The surface covered by the binder, on a response regulator from Hyphomicrobiales, was formed by helices, a short stretch of strand and the adjoining loops, with hydrophobic side chains lying among charged ones. The binder was a 69-residue minibinder built from two helices. All structures and changes in binding described here came from a computational model assessing predicted interfaces, and none was measured.

The target sequence was: MSSTDQLDRSMRLCLIADRSDLSRRDLARLMAARGYTVVTVATGADLLHEAKLLQPALMLVGTHLTDESGICAISRVRQTRVVGHPAVLYVAQGLASDTAFDAVVAGADDYIAQPFDGDMLDFKLTQLAARGRLVGEPALQTDAATPNLRLVRRA

The starting binder sequence was: MKRRRRRRIRKLEKMLKIAQKEEKRLEKELEEAKKEGDEESIKILKIYLKFADLFISSIIYEIYKLSKE

Predicted structure:
Amino acid sequence: MSSTDQLDRSMRLCLIADRSDLSRRDLARLMAARGYTVVTVATGADLLHEAKLLQPALMLVGTHLTDESGICAISRVRQTRVVGHPAVLYVAQGLASDTAFDAVVAGADDYIAQPFDGDMLDFKLTQLAARGRLVGEPALQTDAATPNLRLVRRA
Amino acid sequence: MKRRRRRRIRKLEKMLKIAQKEEKRLEKELEEAKKEGDEESIKILKIYLKFADLFISSIIYEIYKLSKE
């Protein structure tokens, strides 16, 4: 029970950082519905601390934390080289967000633009899994439901 | 409701065209940087191209999703 459950929980742990209580609750609900064990924090200091302690599989980092920007917090987590190298999804304001690029520079694996729904979240999680950043959840990624976005570039 | 969705799809299609054009330009710049051995430019251009791919993928998925409604 214990060792297998510990590995599953470590691989399915999502750490969420955002200054907004409403945002943390909304994101936690979405991730819990997808089988993640969720921990939320409001500060970049707590994000780094919990990332070291819990070694999450995935971090969702909002634009604003109480003590610093989400981008600065991502940069610090990457510079500290937290064991496990968690996947990072930056939660941006709008698809054409000026900060989304900076988050990728800081070390985010991808971003997701608010407002978004569960389908867009599932698409992003599937893409992270396809890139080897998460252990897969392939049931949400079917050829009939999700187009092959890579092939559009080759045409 | 349907009219709003079509207008949003058209906006996204415009963004996609601009993004794909920018991606092609960045690819050319990367090839030039490789020929010149400009390692700093190569590093930065690879990051821009990674972001372009993420941005384009997000736009295409949003169009796909709106088109199915």

The binder's second helix made most of the contacts. Its Ile47, Tyr48, Lys50 and Phe51 covered a hydrophobic patch around target Phe101 and Val104. Its Leu54, Phe55 and Ser58 met target Asp110, Leu95 and Lys124, respectively, while its Tyr61 and Lys65 reached the target region from Asp117 to Phe123. Each mutant was made from, and compared with, the best design so far, termed the reference.

The binder bearing E23Y/L54R/F55Y was predicted to engage the target far less tightly than the reference. Binder Glu23 had made no steady contact, whereas Leu54 had rested against target Asp110 and Phe55 against target Leu95. The mutant could not be placed reliably. Added charge and polarity at two hydrophobic positions may have been responsible, although their effects could not be separated.

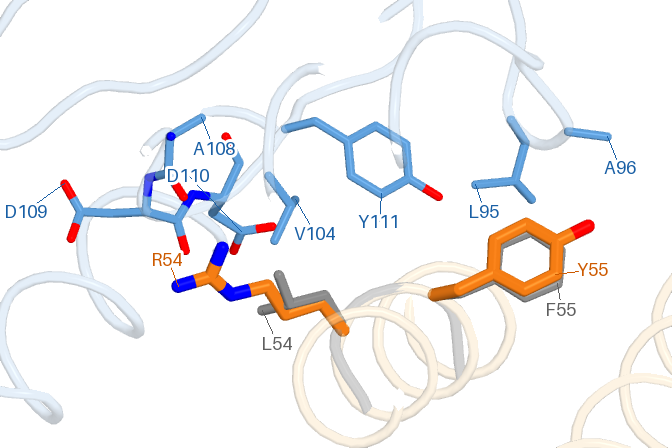
L54R and F55Y laid onto the reference pose near target Leu95 and Asp110, with old side chains in gray, new ones in orange and target residues in blue. These views use one predicted model apiece and draw its polar contacts as dashes; only those that persist from model to model count as bonds in the text.

The takeaway for S58V was that predicted binding deteriorated sharply. Binder Ser58 had formed a hydrogen bond with target Lys124, and without it the model found no convincing pose. Valine has no hydroxyl, and its branched side chain probably suited a site beside a charged amine poorly.

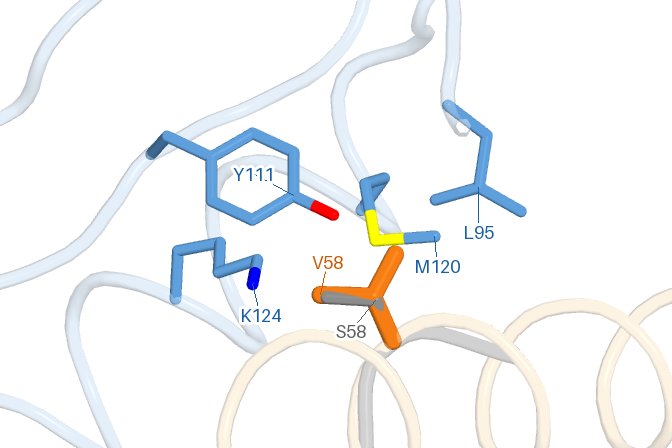
S58V laid onto the reference pose near target Tyr111, Met120 and Lys124.

In mutant L54V/F55L/K65E, modelled binding was greatly diminished, and no dependable pose emerged. Two hydrophobic side chains, previously against target Asp110 and Leu95, became smaller. Binder Lys65, which had formed a salt bridge with target Asp117, became an acid likely to repel it. Any of these could have contributed.

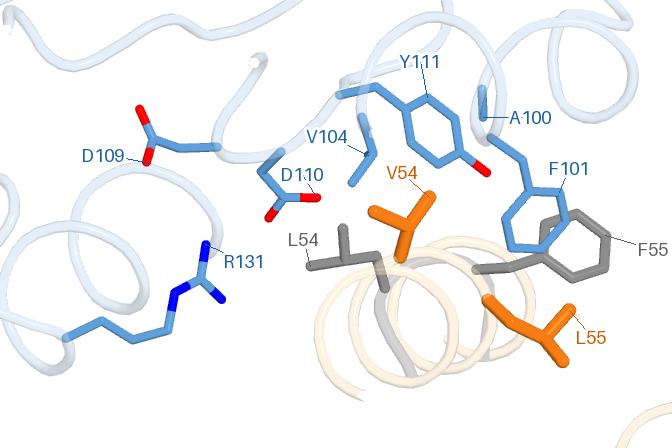
L54V and F55L with target Phe101, Val104, Asp110 and Tyr111.

The binder bearing L12A/F55M/S58M was expected to hold the target much more weakly than the reference. Binder Leu12 had only grazed target Leu95, but Phe55 had packed against it, and methionine could not reproduce the bond from Ser58 to target Lys124. The pose was uncertain; the loss agreed with S58V without isolating position 58.

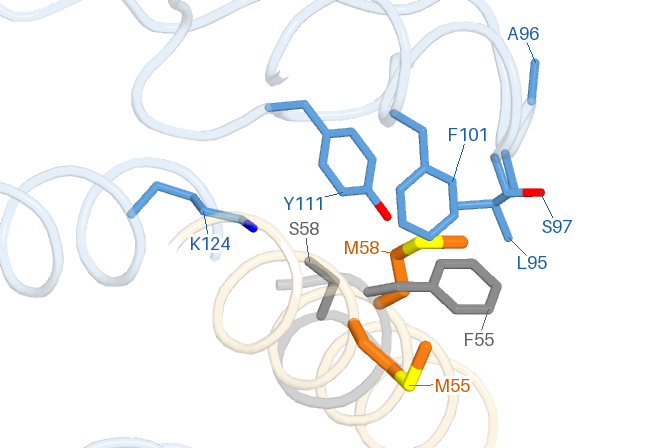
F55M and S58M with target Leu95, Tyr111 and Lys124.

For K50F, computed binding deteriorated severely, leaving no reliable pose. Binder Lys50 had lain against target Val104. Lysine can offer its aliphatic stem to such a residue while keeping its charge in water, an arrangement that a rigid ring presumably could not match.

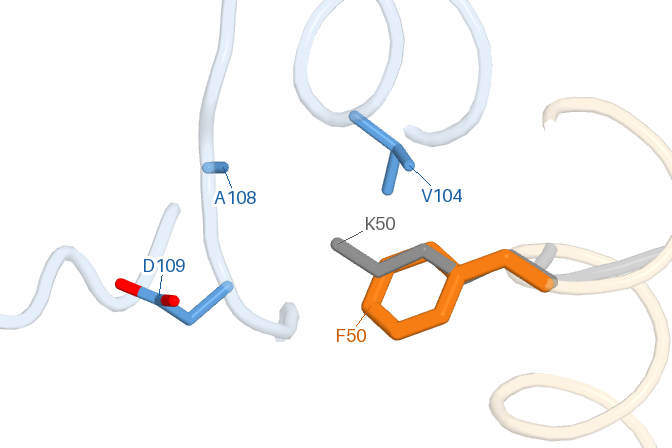
K50F laid onto the reference pose near target Val104, Ala108 and Asp109.

Mutant L54F showed diminished predicted binding. Binder leucine had contacted target Asp110, and phenylalanine additionally reached Val104, Asp109, Tyr111 and Arg131. Binder Ser57 gained a contact with target Phe123, but Phe51 lost target Val104 and Met15 lost target Leu95. The larger ring appeared to make its contacts at the expense of existing packing.

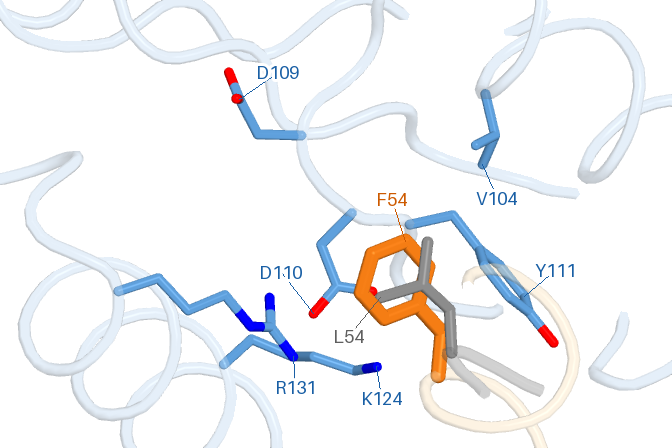
L54F with target Val104, Asp109, Asp110, Tyr111 and Arg131.

The binder bearing L12V/S58Q/Y61K was predicted to engage the target far less tightly than the reference, and its placement was unresolved. Besides shortening the marginal Leu12, the mutations replaced the serine bonded to target Lys124 and removed the ring of binder Tyr61. That residue had packed against target Asp119, Met120 and Phe123 and hydrogen-bonded to the Asp119 backbone. Glutamine may have been too long to substitute for serine, and lysine offered no comparable flat surface.

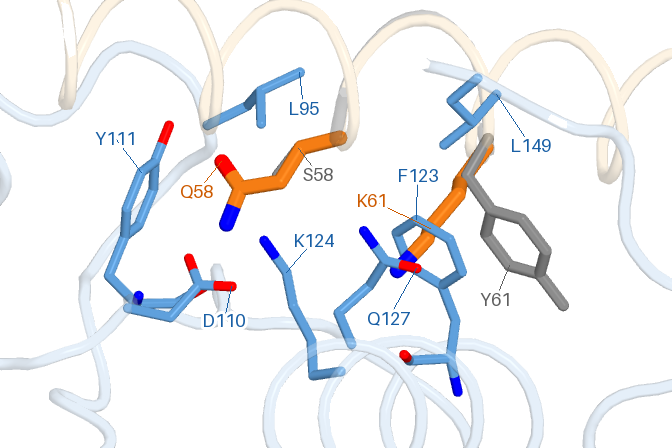
Y61K and S58Q laid onto the reference pose near target Phe123 and Lys124.

The takeaway for Y48K was that predicted binding improved, and this mutant became the reference. Binder Lys48 lay against target Phe101 as the tyrosine had, while contacts from binder Met15 to target Leu95 and from binder Tyr64 to target Pro147 disappeared. The contacts did not explain the gain, though they suggested that a flexible stem sufficed beside Phe101.

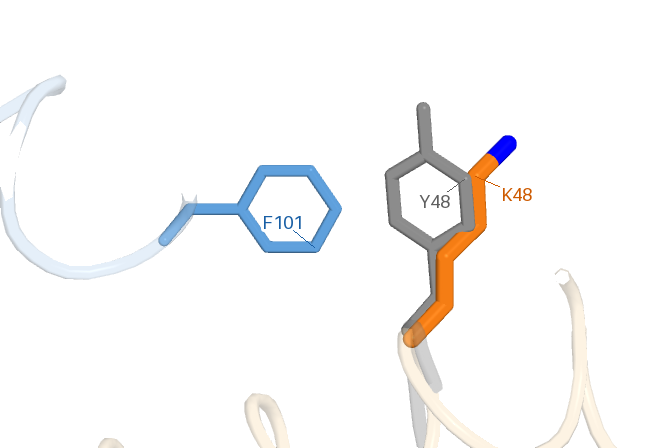
Y48K with target Phe101.

In mutant E23Q/F51V/K65Y, modelled binding was greatly diminished. In the new reference, binder Glu23 formed a salt bridge with target Arg154, and Lys65 retained its bridge to target Asp117. The mutations removed both charges, along with the ring that Phe51 had set among target Ala100, Phe101, Val104 and Tyr111. No credible pose remained, and the individual costs were unknown.

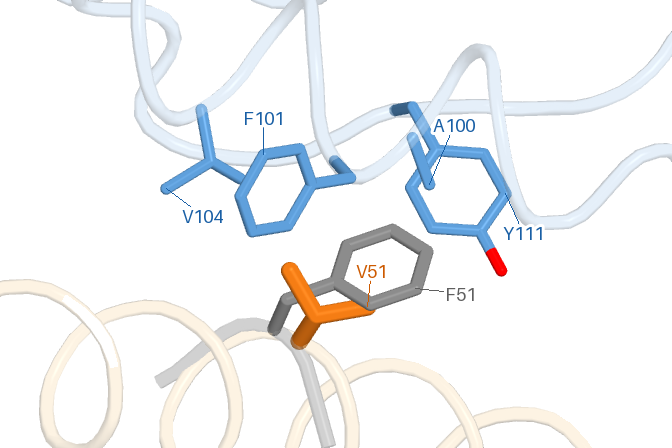
F51V with target Ala100, Phe101, Val104 and Tyr111.

The binder bearing I47M/D53L/I59L was expected to engage the target less tightly than the reference. Binder Met47 added target Val104 to the Val105 contact made by isoleucine, and Leu59 settled against target Leu95, which Ile59 had only brushed. Leu53 lost the faint contact that aspartate had made with target Arg131. The extra hydrophobic contacts thus brought no net benefit, for reasons that remained unclear.

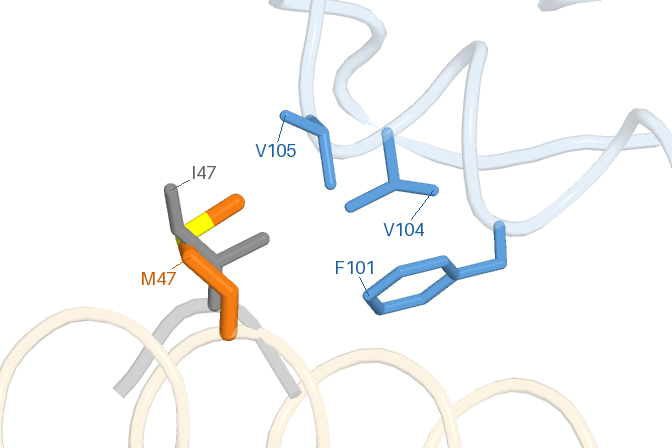
I47M with target Phe101, Val104 and Val105.

For K50E/S57E/E62D, computed binding deteriorated markedly, and the binder had no well-defined pose. Binder Lys50 had packed against target Val104, while Ser57 had lightly touched target Phe123 and Gln127, and Glu62 target Met120. New negative charge beside hydrophobic residues and near target Asp109 and Asp110 was a plausible, but unisolated, cause.

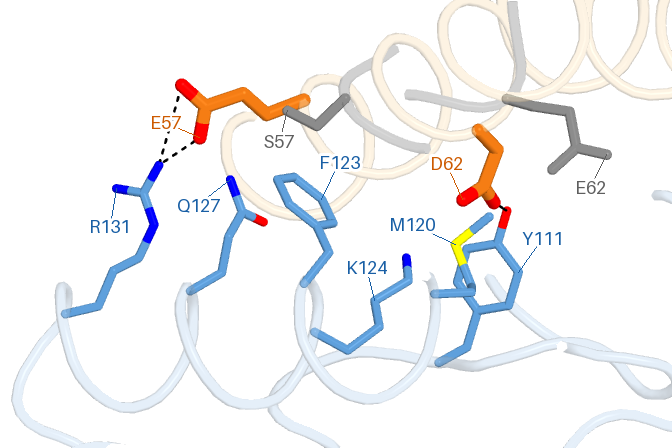
S57E and E62D with target Met120, Phe123 and Gln127.

Mutant L54I showed diminished predicted binding. Binder Ile54 kept the contact with target Asp110 and added Tyr111. Since isoleucine matches leucine in size, the loss pointed to shape: branching next to the backbone may have fitted this site, or the helix, less well.

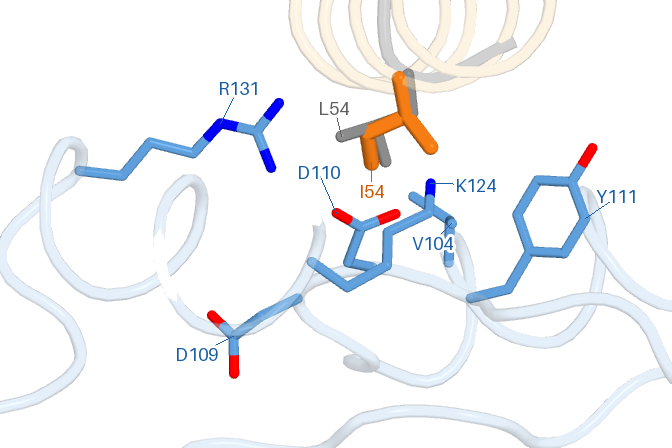
L54I with target Asp110, Tyr111 and their neighbors.

The binder bearing F51L was predicted to engage the target far less tightly than the reference. Binder Phe51 had contacted target Ala100, Phe101, Val104 and Tyr111, and leucine yielded no trustworthy pose. Hydrophobicity alone was evidently insufficient, suggesting that this partly aromatic site needed the breadth of a ring.

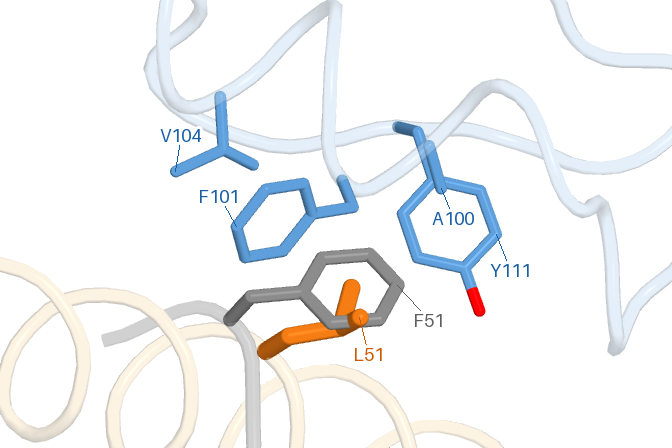
F51L with target Ala100, Phe101, Val104 and Tyr111.

The takeaway for R5Q/Y61F/K65R was that predicted binding improved, and these mutations joined Y48K in the reference. Binder position 5 made no steady contact before or after. Phe61 gave up the hydrogen bond to the target Asp119 backbone, but stayed against Asp119, Met120 and Phe123 and also reached Pro147. Arg65 kept the salt bridge to target Asp117 and now packed against it as well. Closer packing at either position may have helped, but no mutation could be credited individually.

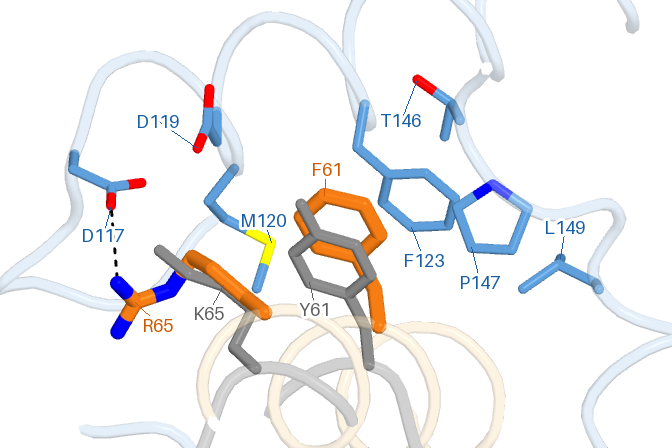
Y61F and K65R with target Asp117, Asp119, Met120, Phe123 and Pro147.

With L54I introduced into this reference, modelled binding was greatly diminished. Binder isoleucine again touched target Tyr111 as well as the Asp110 contacted by leucine, and this time the whole pose shifted. The result strengthened the inference that side-chain shape mattered here.

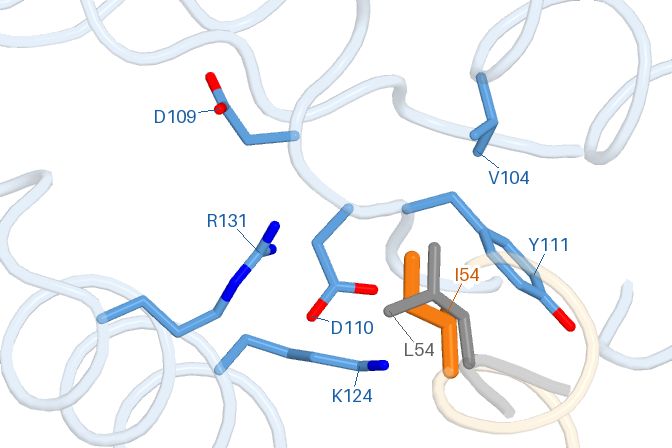
L54I with target Val104, Asp110, Tyr111 and Lys124.

The binder bearing L54D was expected to hold the target much more weakly than the reference, and could not be positioned with confidence. Binder Leu54 had packed against target Asp110, so aspartate probably both removed nonpolar surface and brought like charges together.

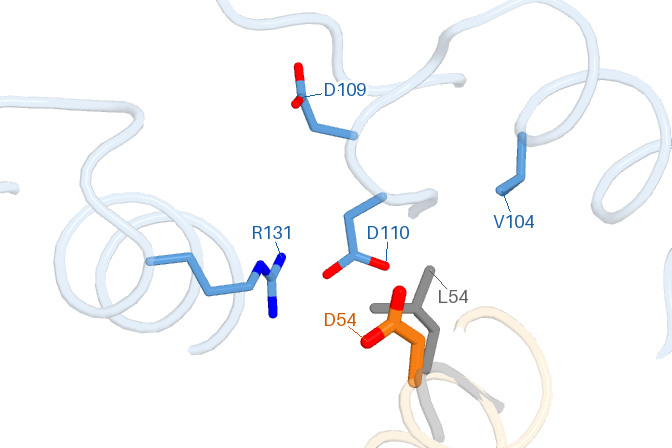
L54D laid onto the reference pose near target Asp109, Asp110 and Arg131.

For E40K, computed binding held about steady, and the reference was retained. Neither glutamate nor lysine at binder position 40 made a lasting contact with the target, which probably explained why the charge reversal mattered little.

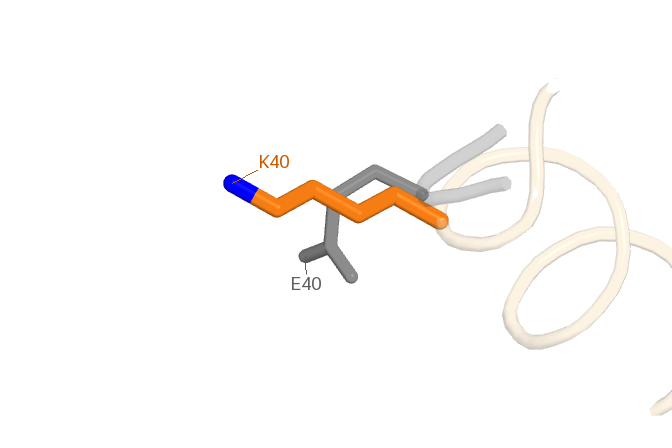
E40K, with no target residue close enough to be drawn.

The best design overall carried R5Q/Y48K/Y61F/K65R. It had a confidently modelled interface and was predicted to bind far better than the starting binder.

Its sequence was: MKRRQRRRIRKLEKMLKIAQKEEKRLEKELEEAKKEGDEESIKILKIKLKFADLFISSIIFEIYRLSKE

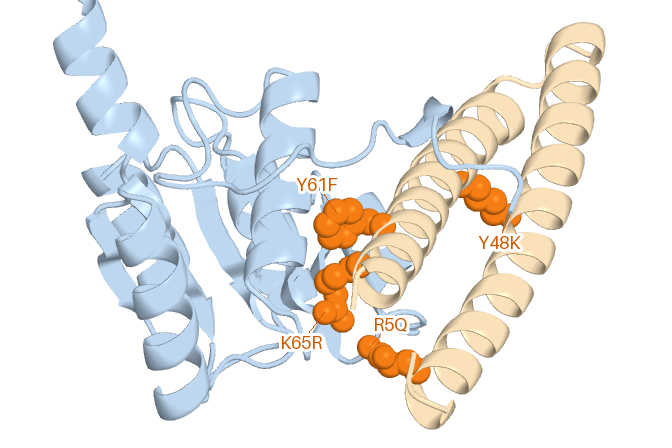
The whole final complex, with the target in pale blue, the binder in pale orange and side chains differing from the start as orange spheres.

Taken together, the predictions favored a helix presenting Phe51 to the target patch of Ala100, Phe101, Val104 and Tyr111, flanked by lysines at binder positions 48 and 50. They favored leucine at 54 against target Asp110, and the small hydroxyl-bearing Ser58 opposite target Lys124. Further along, they supported an aromatic ring at 61 against target Met120 and Phe123, with its hydroxyl dispensable, and a positive charge at 65 for target Asp117. Phe55 remained against target Leu95, although the evidence at positions 55, 61 and 65 came only from combined mutations. The changes to avoid, by these predictions, were a smaller aliphatic residue at 51, a ring at 50, loss of the serine at 58, and bulkier, β-branched or acidic residues at 54, even where they added contacts.